The starting design is an antibody Fv that sits against a mostly helical, acid-rich surface of the flagellar protein FliS.

Target: MDVKKAAERYQQTNYATLSTIEYVLLLLNECLRYVDIAETAIRTEHKEELYEYISKTQHLLFELMAATNTQLEEGKRLSSFYAYLNQCLVGVRLNKEPEILEMVTQHFVDLIESWEVAKQKGRIEKYTTPWI

Starting design: VH: EVQLQESGPSLVKPSQTLSLTCSVTGDSKRRRRWSWIRKFPGNKLEYMGYISYFGITYYHPSLKSRISITRDTSKNQHYLQLSSVTTEDTATYYCANRNFDYWGEGTLVTVSA VL: DIVLTQSPATLSVTPGDSVSLSCRASQSRILDHHWYQQKSHESPRLLIKYTKFLQSGIPSRFSGSGSGTDFTLSINSVETEDFGMYFCQQHDDSLVTFGGGTKLEIK

Here is the predicted structure of the unmutated complex.
């Protein structure tokens, strides 16, 4: 399942304010930064920083899950994807495979770009945004 | 390995539009944010803006009225246009990826009559 | 809105000297500071990511440190190949700021 498609379906069915979109983007951009630090740490053999920034990323993934409206079916699917990313990070702690971090990085990039599109549309259509 | 190469005219007359192309090889399937940076005579770097994979742009406020960044994902190229140039726009222009760990070689653009 | 002030603007040294280059941010927002080297007629090269992570292929005589608003690039025993421009950078979401640069030159 394409993470971009999952996020787009959630955005289509969930009520979101511009400030909510900006909050999700804040969390996702921090995730991307932490995963990049973790990848840098694994490549430079800094094991303590690797574990630290994996843990920080996992914490933000739980924040993202908590912020997702799982009363919607598309919200359940998006939250399950965040949980999948968390499992990938557990695997990195055990096996130190940088390929997994590269994959996780790409997923965060795709999520950020999807939410950036939603933010741009909200900025343009702020008086016509469907708020519930 | 990701490689970036800037191309375009090296001489542009005042009031014209500067147009540059950044060609990317070795990374055609990654969804990246691509940036433009310029270095003035005197070794000062200025961040100009970016375009995302989805076509979302950011422009530095000092350039917002004159700059346009576009892309063609099928060609793995992105483009810089800077309108109404003056001699103050003489600089070496670089493209770079989101994290600035890949830079193009740079292209010197001189604006003179 | 962040200003990065690098000092000194020019640092004249003899090969073998150890030096420190300063970068001060106008605001303490995040620890997303990076250091670049640019030699004449070359593009910038990333030296240090995230304040302290030395990039692959960069000599171990380079190191980075700092926190808050004060960041330092150190070079132990400068070699002739190290002369050139050094830039710090802060990356805060959509805002990218470069410092004014420090020129490292032979005395």
């Amino acid at each position: 399942m394409d993470v971009k498609k999952a996020a787009e379906r959630y955005q289509q069915t969930n009520y979101a304010t511009l400030s909510t979109i900006e909050y999700v983007l804040l969390l996702l951009n921090e995730c991307l930064r932490y995963v990049d630090i973790a990848e840098t740490a694994i490549r430079t053999e800094h094991k303590e920083e690797l574990y630290e920034y994996i843990s920080k990323t996992q914490h933000l993934l739980f924040e993202l899950m908590a912020a997702t409206n799982t009363q919607l079916e598309e919200g359940k699917r998006l939250s399950s994807f965040y949980a999948y990313l968390n499992q990938c990070l557990v695997g990195v702690r055990l096996n130190k495979e940088p390929e997994i971090l590269e994959m996780v990085t790409q997923h965060f990039v795709d999520l950020i770009e999807s939410w950036e599109v939603a933010k741009q549309k909200g900025r343009i259509e702020k008086y016509t945004t469907p708020w519930i | 390995e990701v490689q970036l190469q800037e191309s375009g005219p090296s001489l542009v007359k005042p009031s014209q539009t500067l147009s540059l192309t950044c060609s990317v090889t070795g990374d055609s399937k990654r969804r990246r944010r691509w940036s433009w940076i310029r270095k003035f005579p005197g070794n000062k770097l200025e961040y100009m803006g970016y375009i995302s994979y989805f076509g979302i742009t950011y422009y530095h406020p000092s350039l917002k009225s004159r700059i346009s960044i576009t892309r063609d994902t099928s060609k793995n190229q992105h483009y810089l246009q800077l309108s109404s140039v003056t001699t103050e726009d003489t600089a070496t222009y670089y493209c770079a990826n989101r994290n600035f760990d890949y830079w193009g070689e740079g292209t010197l653009v001189t604006v003179s009559a | 809105d962040i200003v990065l002030t690098q000092s000194p603007a020019t640092l004249s040294v003899t090969p073998g000297d150890s030096v420190s280059l300063s970068c001060r941010a106008s605001q303490s927002r995040i620890l997303d500071h990076h250091w670049y080297q640019q030699k004449s007629h070359e593009s910038p090269r990333l030296l240090i990511k995230y304040t302290k992570f030395l990039q692959s292929g960069i000599p171990s005589r380079f190191s980075g440190s700092g926190s808050g608003t004060d960041f330092t690039l150190s070079i132990n025993s400068v070699e002739t190949e190290d002369f050139g421009m050094y830039f710090c950078q802060q990356h805060d979401d959509s805002l990218v700021t470069f410092g004014g640069g420090t020129k490292l030159e032979i005395k």

All structures and binding effects here are computed, not measured. Numbering is sequential along each chain; H: and L: mark the heavy and light chains, and unprefixed residues belong to FliS. Each mutant is built on and compared with the template, the best design so far.

Initially, H:Arg30 and H:Arg31 in CDR-H1 pair with Glu102 and Asp110, while CDR-H2 covers Glu113 and Val117. CDR-L2 and framework residue L:Lys49 meet the stretch from Asp36 to Glu49.

The first mutant is H:Phe54→Leu/L:Tyr50→Glu/L:Lys52→Arg. The phenylalanine rests against Lys4 and Glu113, the tyrosine hydrogen-bonds to Asp36 and touches Ile37, and the lysine pairs with Glu49. Predicted affinity falls sharply, and no reliable binding mode emerges. A carboxylate beside Asp36 is a plausible cause, though the mutations cannot be separated.

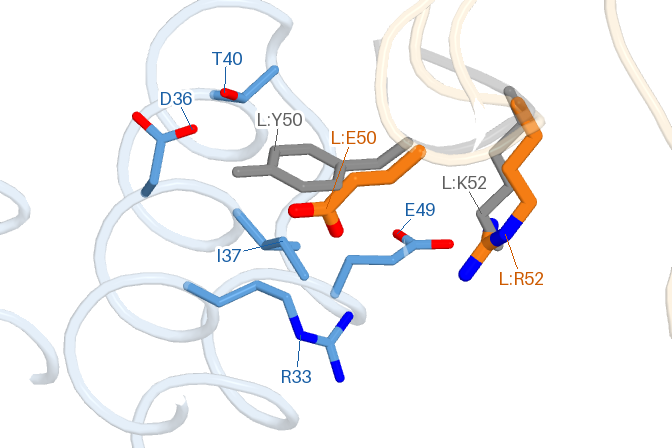
L:Tyr50→Glu/L:Lys52→Arg overlaid on the template's pose near Asp36, Ile37 and Glu49, with old side chains gray, new ones orange and target residues blue. The close-ups each come from a single predicted structure, whose polar contacts are dashed; some don't hold up in repeat predictions, and the text doesn't count them.

In H:Phe54→Lys/H:Tyr58→Asn/L:Asp92→Arg, the same phenylalanine changes alongside two residues without lasting target contacts. The modelled interaction gets stronger, and this mutant becomes the template. H:Lys54 keeps the packing against Lys4 and Glu113 and forms a salt bridge with Glu8, L:Arg92 pairs with Glu30, and H:Asn58 stays unengaged. Elsewhere, H:Tyr53 gains a hydrogen bond to Asp110, while H:Arg30 loses its bridge. The new charge pairs probably outweigh repulsion from nearby Lys4 and Arg33.

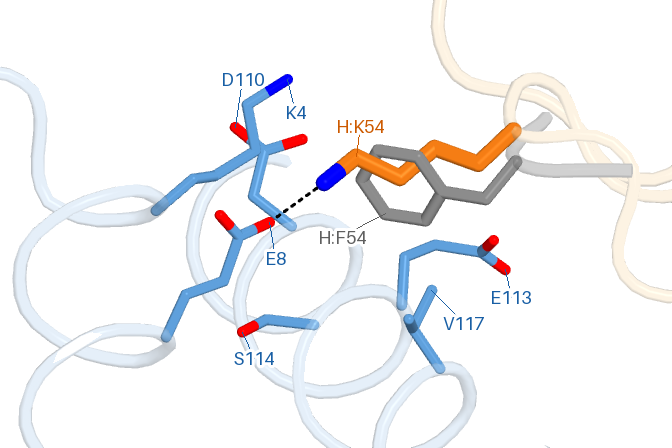
H:Phe54→Lys beside Lys4, Glu8 and Glu113.

L:Lys49→Tyr/L:Phe53→Trp replaces a lysine paired with Asp36 and a ring nestled among Thr40, Thr44, His46 and Glu49. The modelled interaction is much weaker, and the Fv's placement becomes uncertain. Lost charge, excess bulk or both may be responsible.

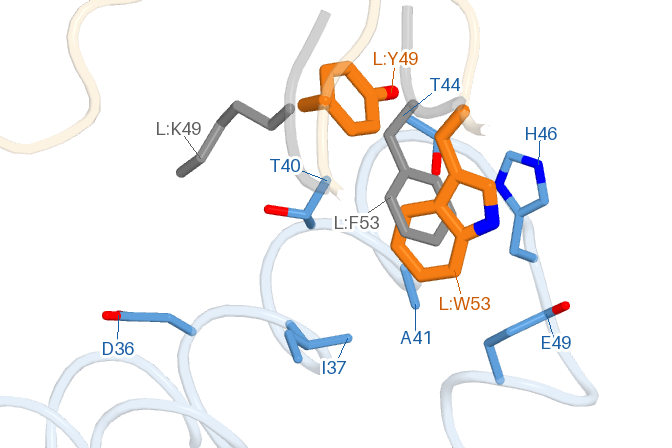
L:Lys49→Tyr/L:Phe53→Trp with Asp36, Thr40, His46 and Glu49.

The single mutation H:Lys29→Leu alters a CDR-H1 residue that only grazes Glu102 and Gln106. A large fall in predicted affinity follows, with no dependable pose. Such faint contacts do not explain it; the lysine may support the loop's shape or provide longer-range attraction.

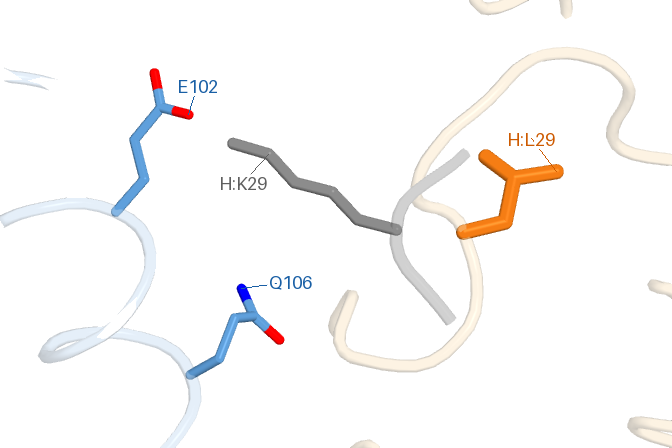
H:Lys29→Leu overlaid on the template's pose near Glu102 and Gln106.

In H:Arg98→Met/L:Phe53→Ile/L:Asp93→Tyr, the original CDR-H3 arginine lies against Leu32, the phenylalanine occupies its niche by His46, and the aspartate brushes Asn29. Predicted affinity falls. H:Met98 makes no lasting contact, and L:Ile53 reaches only Ile37 and Thr40. L:Tyr93 settles against Asn29, apparently too little to offset those losses.

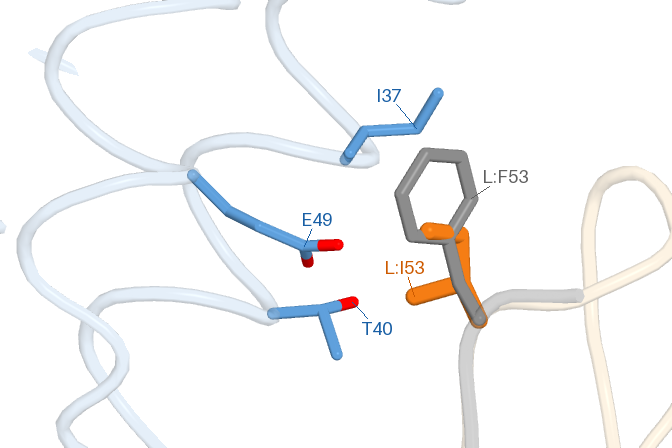
L:Phe53→Ile near Ile37, Thr40 and Glu49, with the template overlaid on the mutant's pose.

H:Lys54→His/L:Tyr50→Val exchanges the lysine paired with Glu8 and the tyrosine lying across Asp36 and Ile37. The modelled interaction weakens greatly, leaving no well-defined complex. Mostly neutral histidine is probably a poor partner for glutamate, and valine lacks tyrosine's reach and hydroxyl; either could matter.

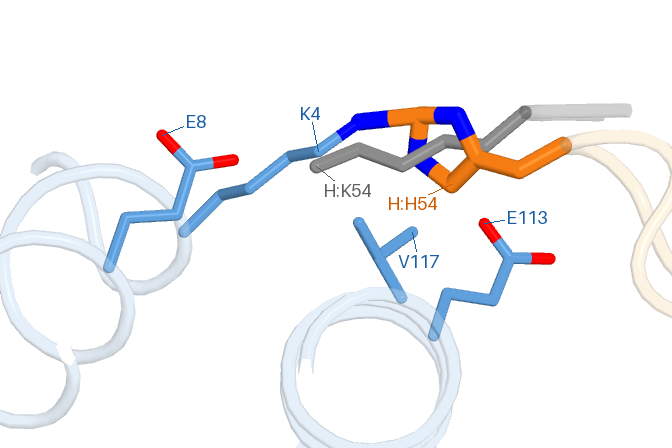
H:Lys54→His with Lys4, Glu8 and Glu113.

H:Ile56→Ala/L:Asp32→Ser/L:Leu54→Met involves an isoleucine against Glu116 and Val117, a CDR-L1 aspartate salt-bridged to Arg33, and a leucine skimming Thr44. Predicted affinity drops steeply, and the Fv cannot be placed reliably. Reduced nonpolar packing and loss of the charge facing Arg33 are both likely contributors.

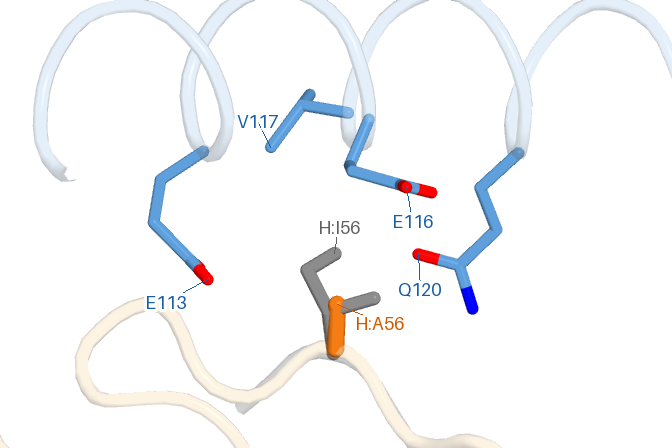
H:Ile56→Ala overlaid on the template's pose near Glu116, Val117 and Gln120.

In H:Arg32→Asn/H:Tyr53→Gly, the arginine has no regular partner, whereas the tyrosine hydrogen-bonds to Asp110 and leans on Glu113. Predicted affinity rises, and both mutations pass into the template. H:Asn32 remains unengaged, but H:Gly53 and H:Lys54 now make backbone hydrogen bonds with Glu113. At Asp36, a salt bridge from H:Arg98 replaces the L:Lys49 bridge and the L:Tyr50 hydrogen bond. Removing the ring may let CDR-H2 settle closer, although its effect is not isolated.

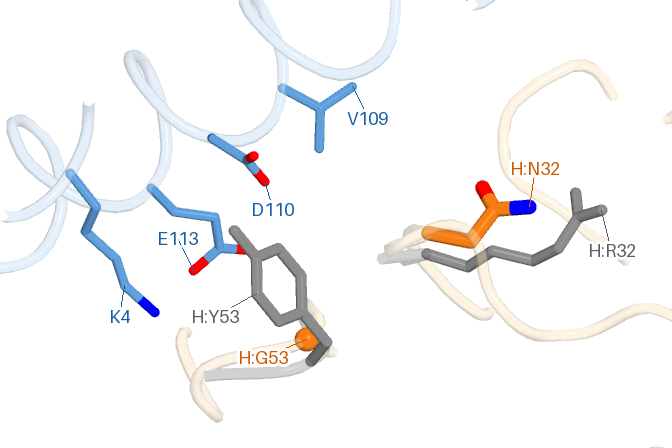
H:Arg32→Asn/H:Tyr53→Gly with Val109, Asp110 and Glu113.

H:Arg31→Lys/H:Gly53→Lys changes that glycine and an arginine engaging Gln106 and Asp110. Predicted affinity is essentially unchanged, so the template stays. H:Lys31 disengages, while H:Lys53 retains the backbone bond to Glu113. This suggests that the bond does not require glycine and that the arginine's contacts contribute little, unless opposing effects cancel.

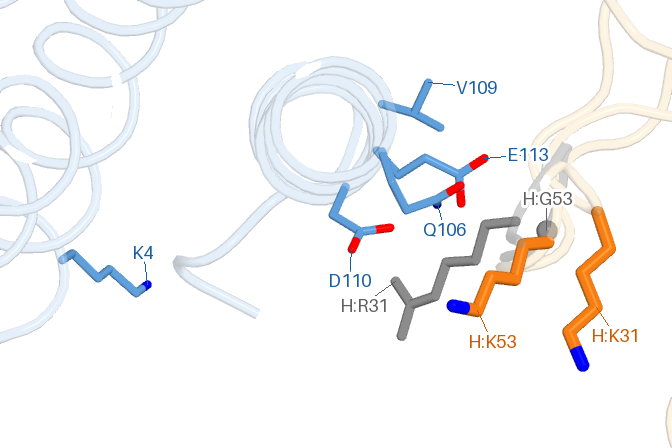
H:Arg31→Lys/H:Gly53→Lys with Gln106, Asp110 and Glu113.

L:Asp32→Gly/L:Phe53→Gly replaces the acid paired with Arg33 and the ring against Thr40, His46 and Glu49. The result is a far weaker modelled interaction with no trustworthy pose. Glycine can supply neither side chain's contacts and may also loosen both loops.

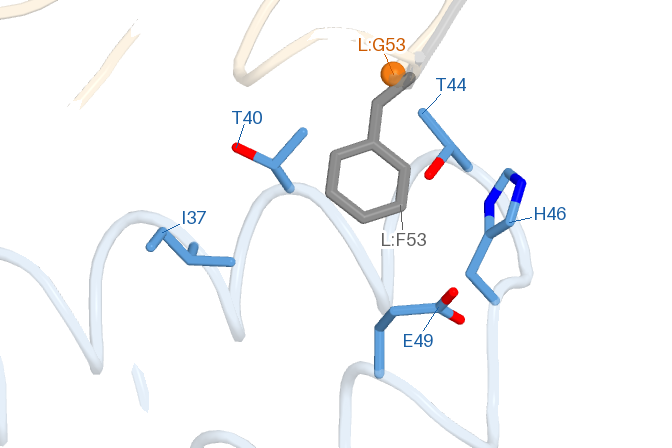
L:Phe53→Gly overlaid on the template's pose near Thr40, His46 and Glu49.

L:Ser94→Lys changes a CDR-L3 residue with no persistent contact. The modelled interaction strengthens, and the lysine is carried forward. It forms a salt bridge with Glu116 despite nearby Lys119, and H:Asn99 gains a hydrogen bond to Asp36. Here the gain belongs to one mutation, probably because the long cationic side chain reaches an acid that serine cannot.

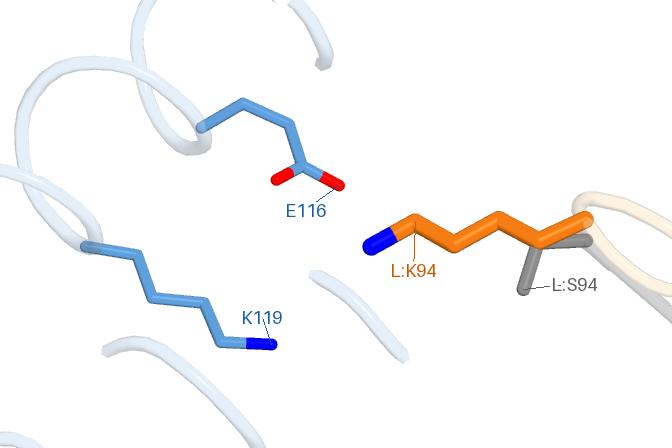
L:Ser94→Lys beside Glu116 and Lys119.

In H:Arg31→Lys/H:Ser52→Phe/L:Ile30→Asp, the arginine by now only brushes Gln106 and Val109, the serine hydrogen-bonds to Glu113, and the isoleucine has no regular partner. Predicted affinity declines. H:Phe52 lies against Val109, Ile112 and Glu113, H:Lys31 is unengaged, and L:Asp30 grazes Arg33. H:Lys54 and H:Ile56 lose their packing against Glu113 and Val117, respectively, and Asp36 trades H:Arg98 for its earlier light-chain bonds. The ring may push its neighbours off the helix.

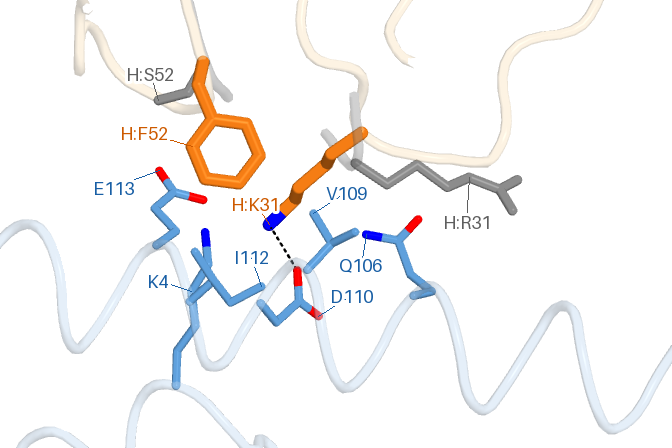
H:Arg31→Lys/H:Ser52→Phe with Gln106, Val109, Ile112 and Glu113.

H:Ser52→Phe/L:Leu95→Ile combines the same serine replacement with a change at a leucine that does not engage FliS. Again the modelled interaction gets weaker. L:Ile95 finds no partner, while the ring makes the same contacts and its neighbours lose the same packing. The repetition implicates H:Phe52, whose added surface seems not to repay the lost hydrogen bond and disturbed loop.

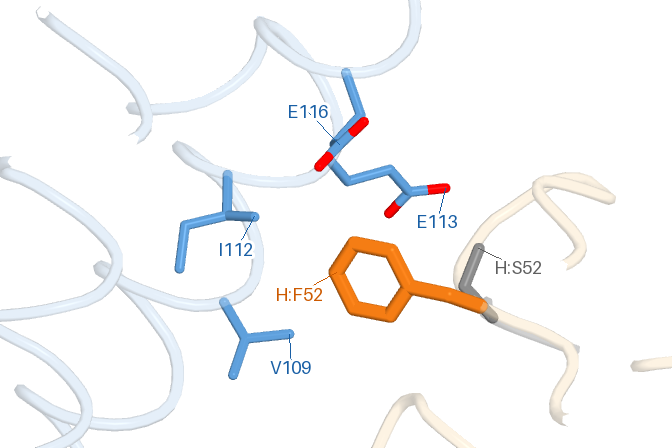
H:Ser52→Phe with Val109, Ile112 and Glu113.

H:Gly53→His/L:Asp32→Thr alters a glycine now only lightly touching Glu113 and the aspartate bridged to Arg33. Predicted affinity falls a long way, and the pose is unresolved. Since lysine appears tolerated in place of H:Gly53, the lost acid is the likelier cause, although histidine may also fit poorly.

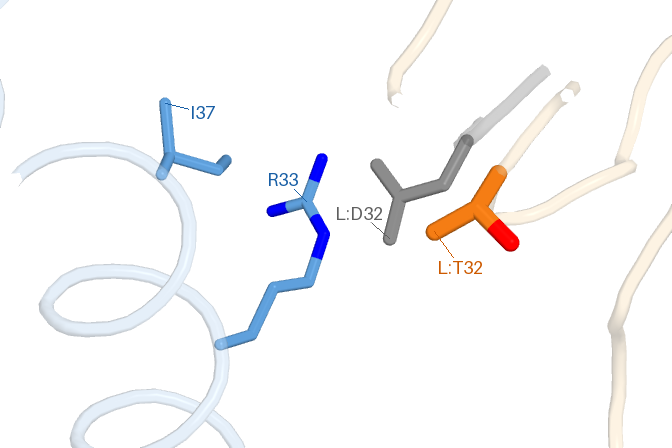
L:Asp32→Thr overlaid on the template's pose near Arg33 and Ile37.

The best design overall therefore carries H:Arg32→Asn/H:Tyr53→Gly/H:Phe54→Lys/H:Tyr58→Asn/L:Asp92→Arg/L:Ser94→Lys. Its predicted affinity is far above that of the starting design, and its interface is modelled with confidence.

Final design: VH: EVQLQESGPSLVKPSQTLSLTCSVTGDSKRRNRWSWIRKFPGNKLEYMGYISGKGITNYHPSLKSRISITRDTSKNQHYLQLSSVTTEDTATYYCANRNFDYWGEGTLVTVSA VL: DIVLTQSPATLSVTPGDSVSLSCRASQSRILDHHWYQQKSHESPRLLIKYTKFLQSGIPSRFSGSGSGTDFTLSINSVETEDFGMYFCQQHRDKLVTFGGGTKLEIK

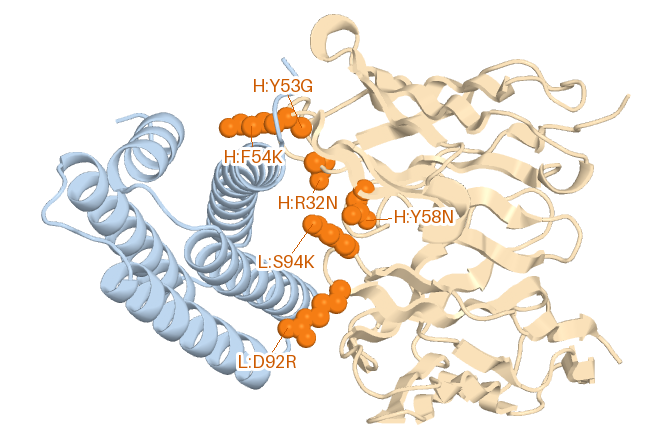
The final complex, with FliS pale blue, the Fv pale orange and side chains that differ from the start as orange spheres.

Against FliS, the predictions favor long cationic side chains facing its acids: H:Arg98 at Asp36, L:Lys52 at Glu49, L:Arg92 at Glu30 and L:Lys94 at Glu116. Arg33 appears to need an acidic partner, since every mutant lacking L:Asp32 fares far worse, though always with other mutations present. Packing comes from aliphatic H:Ile56 at Val117 and the aromatic rings of L:Tyr50 and L:Phe53 around Ile37, Thr40 and His46. Hydrogen bonds complete the interface, with H:Asn99 at Asp36, and small, polar H:Ser52 and a backbone bond from H:Lys54 at Glu113. The same predictions argue against a bulky ring in place of H:Ser52, trimming the packing residues, placing an acid beside Asp36, or exchanging H:Lys29 for leucine, however peripheral that lysine looks.